# Editing a minibinder against a tetratricopeptide repeat protein

The target is a tetratricopeptide repeat protein from an unidentified bacterial endosymbiont.

Target sequence: MPKDYKAATQWFHKAAEQGYAPAQGLLGFMYTTGQGVPKDYTVAIEWFQKAAQQGDAPAQNNLGAVYDGGLGVPKDYKLATQWFRKAAEQGYASAQYNLGIMYETGRGVSKSDATAVYWYLEASTHGDEGAKKRLEALRLSKRWDGKKPLTKQVDLPLNACTPCFQR

Starting binder: QKSKLEKAMAELIFLLAELFKELEKAKKQGKPIPKHKVAAAYEKAYNALFKVDIGKDDDDDDEDVEKLEKAKEALKKAIEELKKAQ

Structure prediction before any mutation:
Amino acid sequence: MPKDYKAATQWFHKAAEQGYAPAQGLLGFMYTTGQGVPKDYTVAIEWFQKAAQQGDAPAQNNLGAVYDGGLGVPKDYKLATQWFRKAAEQGYASAQYNLGIMYETGRGVSKSDATAVYWYLEASTHGDEGAKKRLEALRLSKRWDGKKPLTKQVDLPLNACTPCFQR
Amino acid sequence: QKSKLEKAMAELIFLLAELFKELEKAKKQGKPIPKHKVAAAYEKAYNALFKVDIGKDDDDDDEDVEKLEKAKEALKKAIEELKKAQ
């Protein structure tokens, strides 16, 4: 069965130029891998930014990963955390896990096990296996008592929407 | 092997394009979108692709291919759900 991978790439370009955020995010990823286009981190970041600014959670998470890893740009943990938070607040499990890691390690934010646990619990609710493993590790090392952290212990904005992360 | 991994990635990208076509069609028709399943399939596919290139894991190509194949199955199911909503 012939699959025209160039046609898929052309479709992504057309959809992305029309402003479809998911297509913009996927096109950005294609430029990071060189699938259907020459690899180009600068172009990839430009497409990720367009999708992320429209609220596309996977693109926001990928921008976070780019700045956390310094891929095509200098490392910037504060900016990485900001992008991870935007995706995490939308319920994107991978970003919730990544934000938990940032709080557990103090990257771009003040270290906070309570805040890390809060985000790992949200990610685990959405099926993130890495978050479940981190929660177990924290419990076994007695850094977490197994109970949901109190709101006052967690570094959230004043208008944080806890119910928004439950579904 | 590199060509096996590249083929799996390309097939996943093709399925993502198909998913977006069906999403656009469903949105223009005002039909219900199974939002949770579509989001889950998209997330799984995106994470599988992104881990291959910018992840730090020392996984071999066979584990990466397996993750990509599982993501393809999730995409196929989400596409079927979108078509059923017609």
């Amino acid at each position: 069965m012939p699959k025209d991978y160039k046609a898929a790439t052309q479709w992504f370009h057309k959809a992305a130029e029309q402003g479809y955020a998911p297509a913009q995010g996927l096109l950005g990823f294609m430029y990071t891998t060189g699938q259907g286009v020459p690899k180009d981190y600068t172009v990839a970041i430009e497409w990720f930014q367009k999708a992320a600014q429209q609220g596309d959670a996977p693109a926001q998470n990928n921008l976070g990963a780019v700045y956390d890893g310094g891929l095509g740009v200098p490392k910037d943990y504060k900016l990485a955390t900001q992008w991870f938070r935007k995706a995490a607040e939308q319920g994107y499990a991978s970003a919730q896990y990544n934000l938990g890691i940032m709080y557990e390690t103090g990257r771009g934010v003040s270290k906070s096990d309570a805040t890390a646990v809060y985000w790992y619990l949200e990610a685990s609710t959405h099926g993130d296996e890495g978050a479940k493993k981190r929660l177990e590790a924290l419990r076994l090392s007695k850094r977490w008592d197994g109970k949901k952290p109190l709101t006052k212990q967690v570094d959230l904005p004043l208008n944080a929407c806890t119910p928004c992360f439950q579904r | 092997q590199k060509s096996k991994l590249e083929k799996a990635m390309a097939e996943l990208i093709f399925l993502l394009a198909e998913l977006f076509k069906e999403l656009e069609k469903a949105k223009k028709q005002g039909k219900p979108i199974p939002k949770h399943k579509v989001a889950a399939a998209y997330e799984k596919a995106y994470n599988a692709l992104f881990k291959v290139d910018i992840g730090k894991d020392d996984d071999d190509d066979d584990e990466d291919v397996e993750k990509l194949e599982k993501a393809k199955e999730a995409l196929k199911k989400a596409i079927e759900e979108l078509k059923k909503a017609q």

All structures and changes in binding described here are computed, not measured.

## Tyr42→Ile

Once Tyr42→Ile is in the binder's second helix, predicted affinity is about the same. Neither sequence docks convincingly, so contacts cannot explain the result. The starting binder remains the working design.

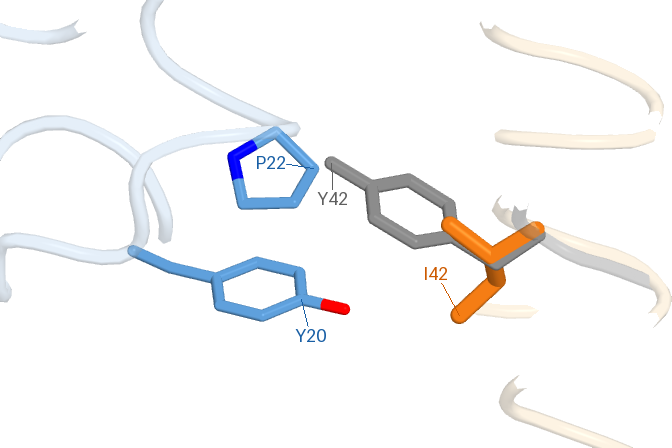
Tyr42→Ile near target Tyr20 and Pro22, with the old binder laid onto the new pose; old side chains are gray, new ones orange and target residues blue. The close-ups each come from a single predicted structure, whose polar contacts are dashed; the text follows the consensus of the predictions, so the two can differ.

## Ile13→Gln and Phe50→Ser

Against the working design, Ile13→Gln in the first helix and Phe50→Ser in the second are predicted to make a poorer binder. Both replace hydrophobic side chains with polar ones, but with no reliable pose the cause is unclear. Neither is kept.

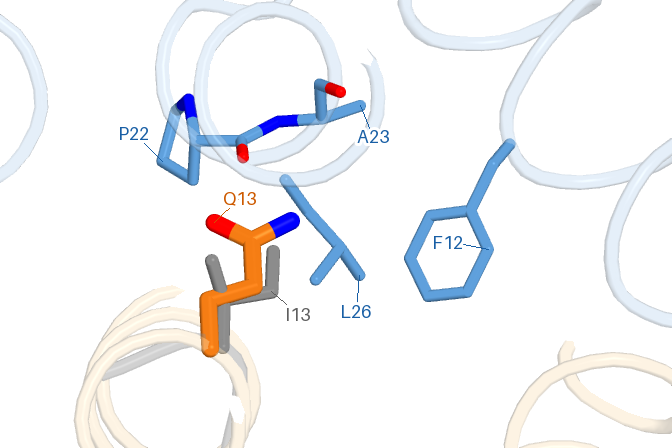
Ile13→Gln near target Phe12, Pro22, Ala23 and Leu26, with the old binder laid onto the new pose.

## Ala17→Ile and Asp53→Gln

Consider Ala17→Ile and Asp53→Gln, in the first and second helices. Predicted affinity rises, and a defined pose emerges. Ile17 rests against target Ala8, Trp11 and Phe12. Gln53, longer than aspartate and uncharged, lies against target Thr32 and Thr33, hydrogen-bonding to Tyr41 and the Thr32 backbone. Either edit could be responsible, and both enter the working design.

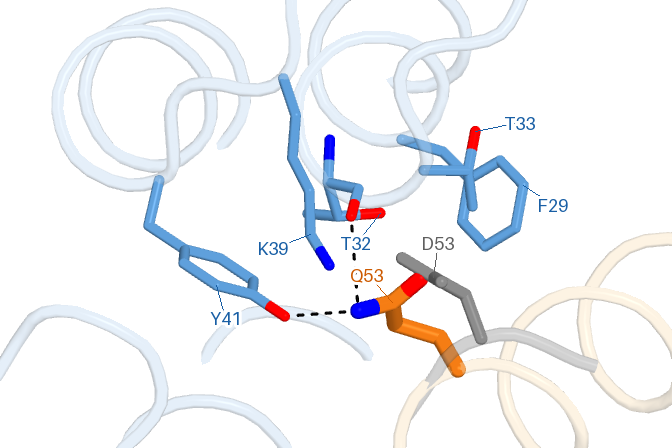
Asp53→Gln with target Phe29, Thr32, Thr33 and Tyr41.

## Ile17→Ala and Leu19→Phe

Introducing Ile17→Ala and Leu19→Phe into the first helix leaves predicted affinity essentially unchanged. Alanine still meets target Ala8 and Phe12 but not Trp11, while neither residue at 19 makes lasting contact. This suggests that Gln53 matters more than Ile17, though the second edit clouds the comparison. The variant is set aside.

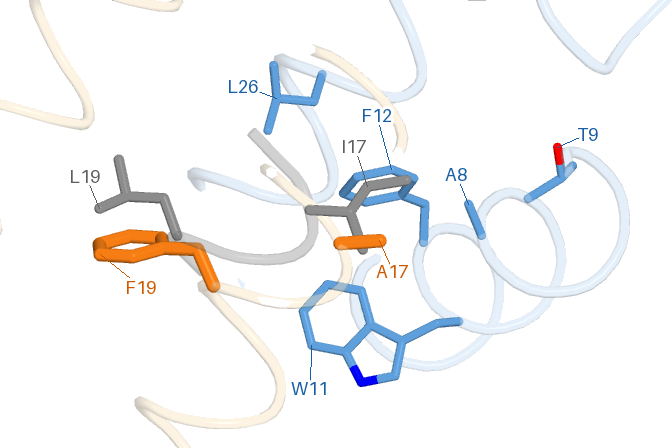
Ile17→Ala and Leu19→Phe with target Ala8, Trp11, Phe12 and Leu26.

## Lys21→Ile and Phe50→Gly

Bearing Lys21→Ile and Phe50→Gly, the binder is expected to bind less strongly, and its pose becomes uncertain. Lys21, in the first helix, otherwise touches target Trp11, and Phe50 sits against target Phe29, Asn62 and Ala65. Glycine removes a ring and tends to destabilize helices, a plausible but unisolated cause. Both edits are dropped.

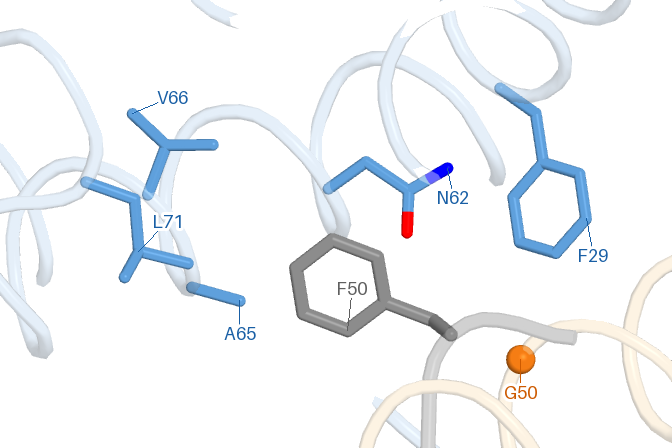
Phe50→Gly with target Phe29, Asn62 and Ala65.

## Ile13→Ser and Tyr42→Met

With Ile13→Ser and Tyr42→Met in the sequence, predicted affinity is lower and no dependable pose remains. Serine offers little to replace the packing of Ile13 on target Tyr5, Met30 and Gln35. Methionine lacks the hydroxyl with which Tyr42, lying against target Pro58, can bond to Asp56. Either loss may matter, and the pair is rejected.

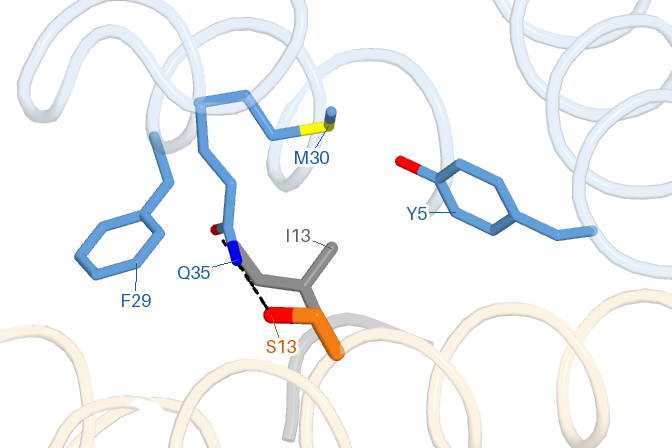
Ile13→Ser with target Tyr5, Phe29, Met30 and Gln35.

## Leu16→Ala

Relative to the working design, Leu16→Ala in the first helix is predicted to weaken the binder. Leucine packs against target Leu26, whereas alanine only grazes it and Phe12. Binder Phe20 also loses Leu26, suggesting that Leu16 supports a wider hydrophobic cluster. Leucine stays.

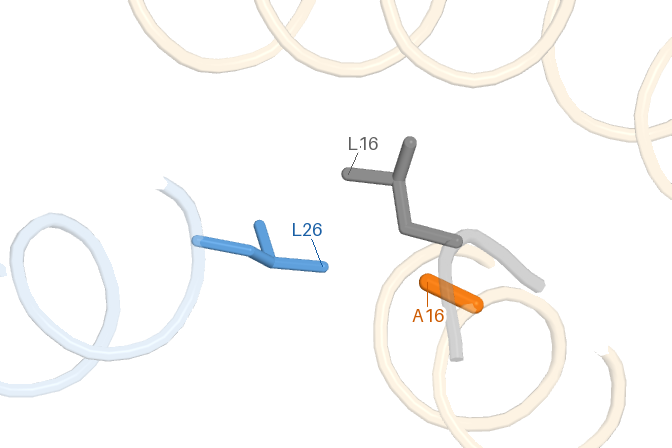
Leu16→Ala with target Leu26.

## Glu6→Ile, Glu24→Ile and Leu49→Asn

Take Glu6→Ile and Glu24→Ile in the first helix, with Leu49→Asn in the second. Computed affinity falls, and the binder no longer settles in a clear position. In the working design, Glu6 brushes target Gln35, Glu24 meets target Tyr20, and Leu49 covers target Phe29. Polar asparagine probably suits that ring poorly, but the effects cannot be separated. None is retained.

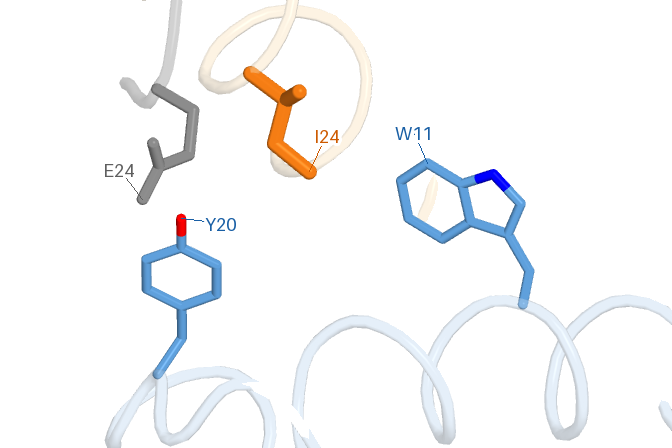
Glu24→Ile with target Trp11 and Tyr20.

## Ile13→Leu, Leu23→Ile and Glu24→Asp

Introducing Ile13→Leu, Leu23→Ile and Glu24→Asp into the first helix decreases predicted affinity. Leu13 keeps target Gln35 but loses Tyr5 and Met30, residue 23 gives up its faint contact with target Tyr20, and residue 24 moves from Tyr20 to Trp11. Binder Gln53 also loses its hydrogen bonds, so these conservative edits appear to shift the whole fit. They are discarded.

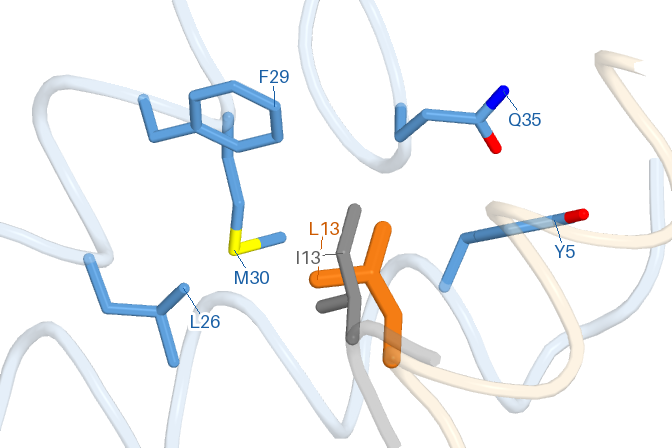
Ile13→Leu with target Tyr5, Met30 and Gln35.

## Tyr42→Phe

Carrying Tyr42→Phe, the binder is predicted to hold the target less strongly, and the pose is no longer reliable. Only the hydroxyl is removed, which points to the hydrogen bond with target Asp56. Isoleucine may be tolerated here in the starting binder because there is no settled interface to disrupt. Tyrosine stays.

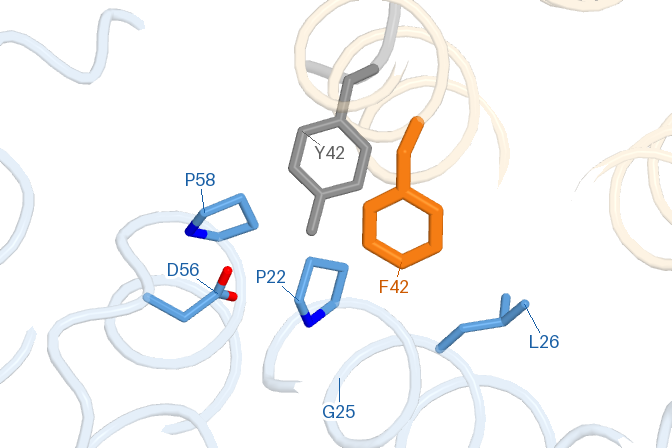
Tyr42→Phe with target Pro22, Asp56 and Pro58.

## Ile54→Phe

Once Ile54→Phe is in the second helix, predicted affinity is much higher. Isoleucine scarcely reaches target Ala65, while phenylalanine packs against Phe29, Thr32, Asn62, Ala65 and Leu71. The ring apparently fills a largely hydrophobic hollow. Binder Ile13 also gains target Leu26 and Phe29, although hydrogen bonds to target Ser94 are lost. Phe54 joins the working design.

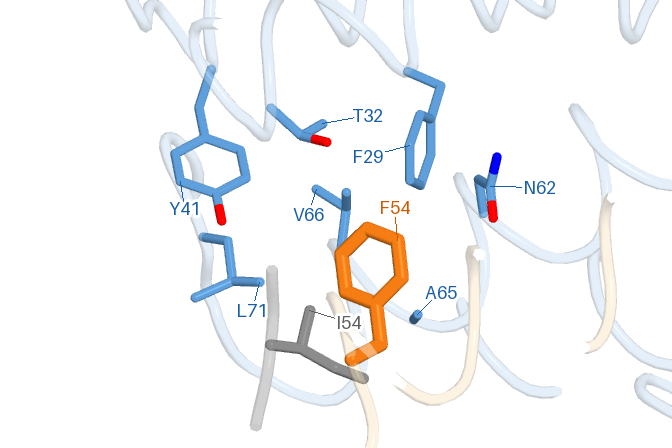
Ile54→Phe with target Phe29, Thr32, Asn62, Ala65 and Leu71.

## Ile17→Phe, Tyr46→Leu and Gln53→Tyr

Against the working design, Ile17→Phe in the first helix with Tyr46→Leu and Gln53→Tyr in the second is predicted to give a far poorer binder. Phe17 adds contact with target Trp11. Leu46 keeps target Pro58 but loses both packing and a hydrogen bond at Leu26, and Tyr53 forfeits the bonds to target Thr32 and Tyr41. These losses may outweigh the added packing, though no edit is isolated. All are rejected.

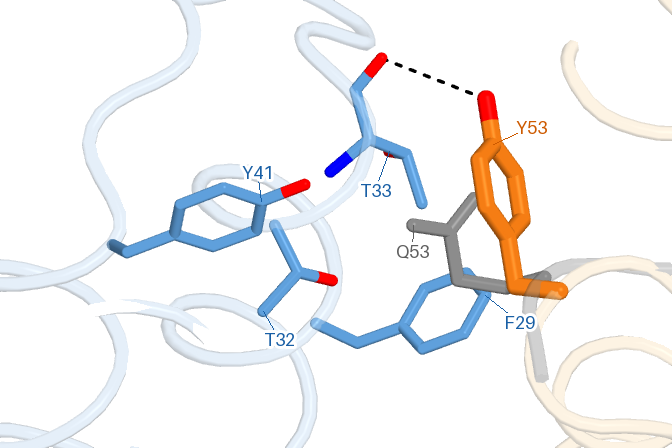
Gln53→Tyr with target Phe29, Thr32, Thr33 and Tyr41.

## Glu43→Trp

Consider Glu43→Trp, in the second helix. Predicted affinity is neither clearly raised nor lowered. Glutamate touches target Tyr92 and Ala160 and bonds to the Ala93 backbone. Tryptophan gives up that bond but spreads further, onto target Ala57, Pro58, Gln90, Gly91, Leu156 and Cys161. Gains and losses may cancel, and the working design is unchanged.

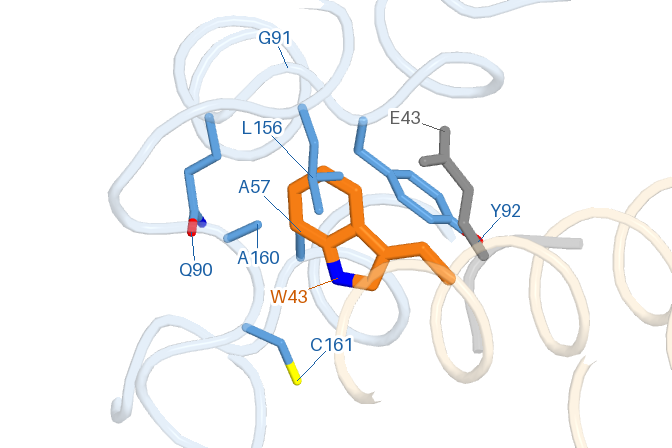
Glu43→Trp with target Ala57, Gln90, Gly91, Tyr92 and Ala160.

## Lys21→Tyr, Glu43→Trp and Tyr46→Met

Introducing Lys21→Tyr, Glu43→Trp and Tyr46→Met increases predicted affinity. Tyr21 sets a ring against target Trp11 in place of lysine, and Trp43 covers target Ala57, Pro58 and Gln90 through Tyr92. Flexible Met46 preserves packing on target Leu26 and Pro58, trading the hydrogen bond to Leu26 for one from its own backbone to target Tyr92. Because Trp43 alone makes little difference, the gain probably requires at least one of its partners. All three are carried forward.

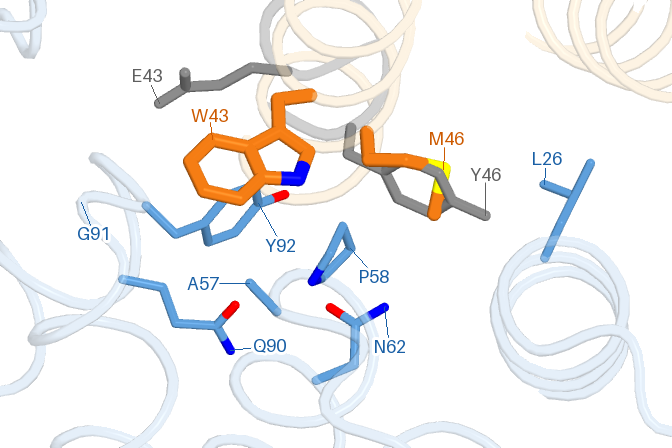
Glu43→Trp and Tyr46→Met with target Leu26, Ala57, Pro58 and Tyr92.

## Ile13→Gln and Lys67→Arg

Bearing Ile13→Gln and Lys67→Arg, the binder is expected to bind about as strongly. Packing on target Leu26, Met30 and Gln35 fades to light contact, while residue 67, in the third helix, goes from no lasting contact to grazing target Glu129. The rest of the interface may now compensate for a looser position 13. Neither edit is adopted.

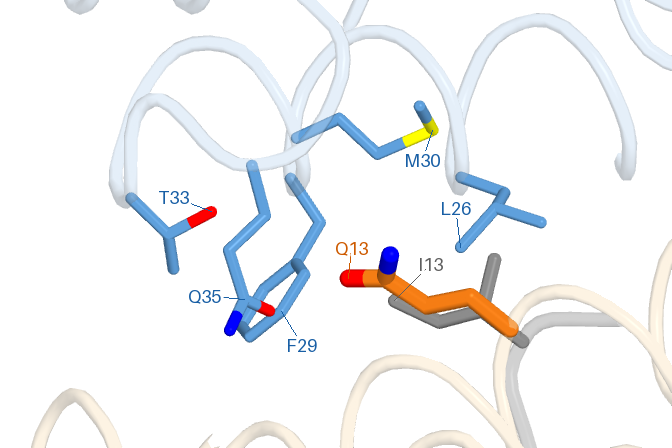
Ile13→Gln with target Leu26, Met30 and Gln35.

## Phe14→Gln

With Phe14→Gln in the first helix, predicted affinity is about unchanged. Phenylalanine lies against target Met1, Tyr5 and Ala8, and glutamine makes no lasting contact. That packing seems dispensable, though a new bond from binder Asp57 to target Tyr97 may offset its loss. Phe14 remains.

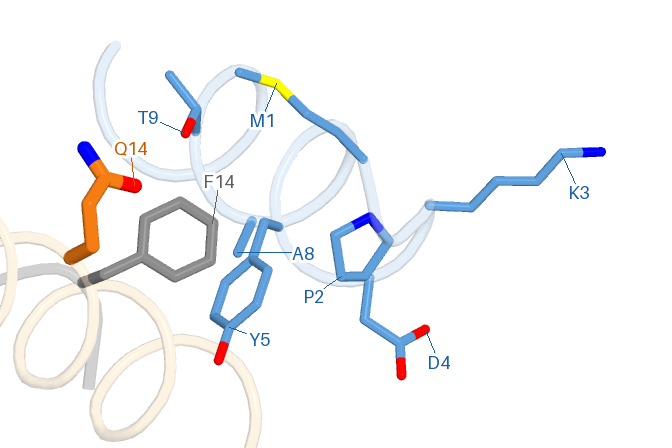
Phe14→Gln with target Met1, Tyr5 and Ala8.

## Phe14→Gln, Asn47→Gly and Phe50→Ser

Relative to the working design, Phe14→Gln with the second-helix edits Asn47→Gly and Phe50→Ser is predicted to leave binding much the same. Gln14 again loses contact. Gly47 keeps a backbone bond to target Tyr92 but none to Ser94. Ser50 exchanges packing on target Asn61, Asn62, Ala65, Ser94 and Asn98 for a hydrogen bond to Asn62. Unlike earlier variants lacking Phe50, this one has Phe54 nearby, which may explain the tolerance. It is not kept.

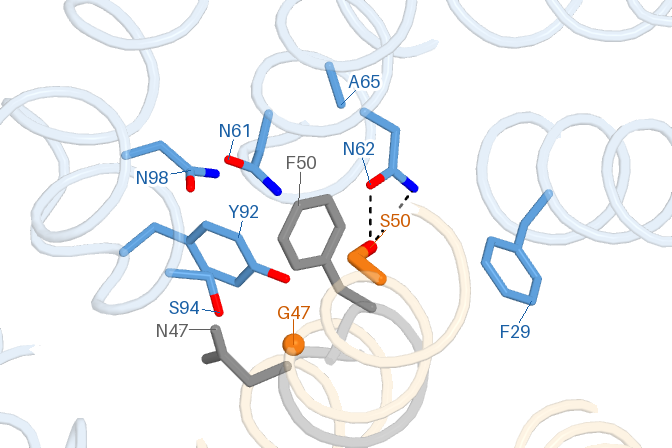
Phe50→Ser and Asn47→Gly with target Asn62, Tyr92 and Ser94.

## Ile13→Gln and Phe14→Gln

Take Ile13→Gln and Phe14→Gln together. Computed affinity stays about level. Gln13 only skims the target around Leu26 and Met30, and Gln14 retains just target Tyr5. This stretch of the first helix appears to accept polar side chains at this stage, without benefit. The working design stands.

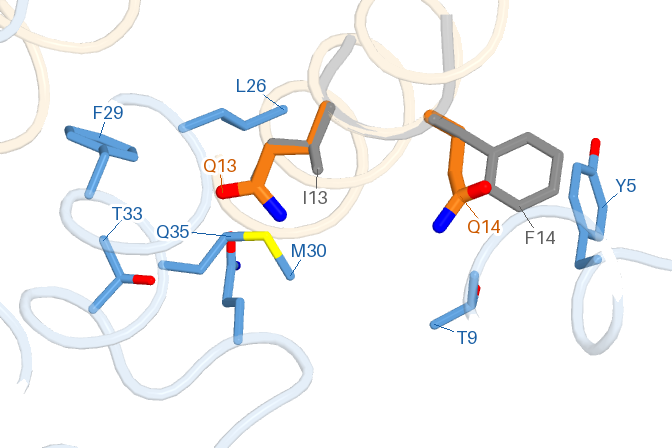
Ile13→Gln and Phe14→Gln with target Tyr5, Leu26, Met30 and Gln35.

## What the predictions favor

The best design carries Ala17→Ile, Lys21→Tyr, Glu43→Trp, Tyr46→Met, Asp53→Gln and Ile54→Phe. It has a confidently modelled interface and is predicted to bind far better than the starting binder.

Final binder: QKSKLEKAMAELIFLLIELFYELEKAKKQGKPIPKHKVAAAYWKAMNALFKVQFGKDDDDDDEDVEKLEKAKEALKKAIEELKKAQ

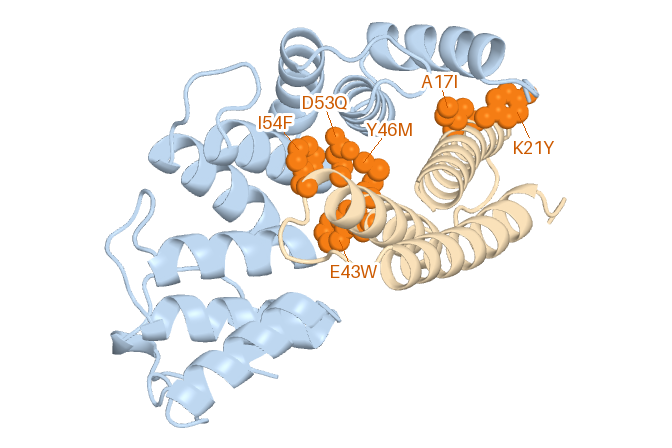
The final complex, with the target pale blue, the binder pale orange and side chains differing from the start as orange spheres.

The predictions favor hydrophobic packing from the first two helices, supported by well-placed hydrogen bonds. The clearest preferences, each from a single edit, are phenylalanine at binder position 54 against target Phe29, Ala65 and Leu71, tyrosine at 42 for its bond to target Asp56, and leucine at 16 against target Leu26.

Combined edits support glutamine at 53 beside target Thr32, and Tyr21, Trp43 and Met46 as a group. Binder Ile17 and Phe20 cover target Trp11 and Phe12, and Leu49 covers target Phe29, although none is tested alone. Positions 13, 14, 47 and 50 tolerate polar or smaller residues in the developed interface, but variants altering 13 or 50 fare worse before it develops.

The predictions argue against shortening Leu16, removing the Tyr42 hydroxyl, or combining Phe17, Leu46 and Tyr53. As Trp43 alone shows, more contact need not mean higher predicted affinity.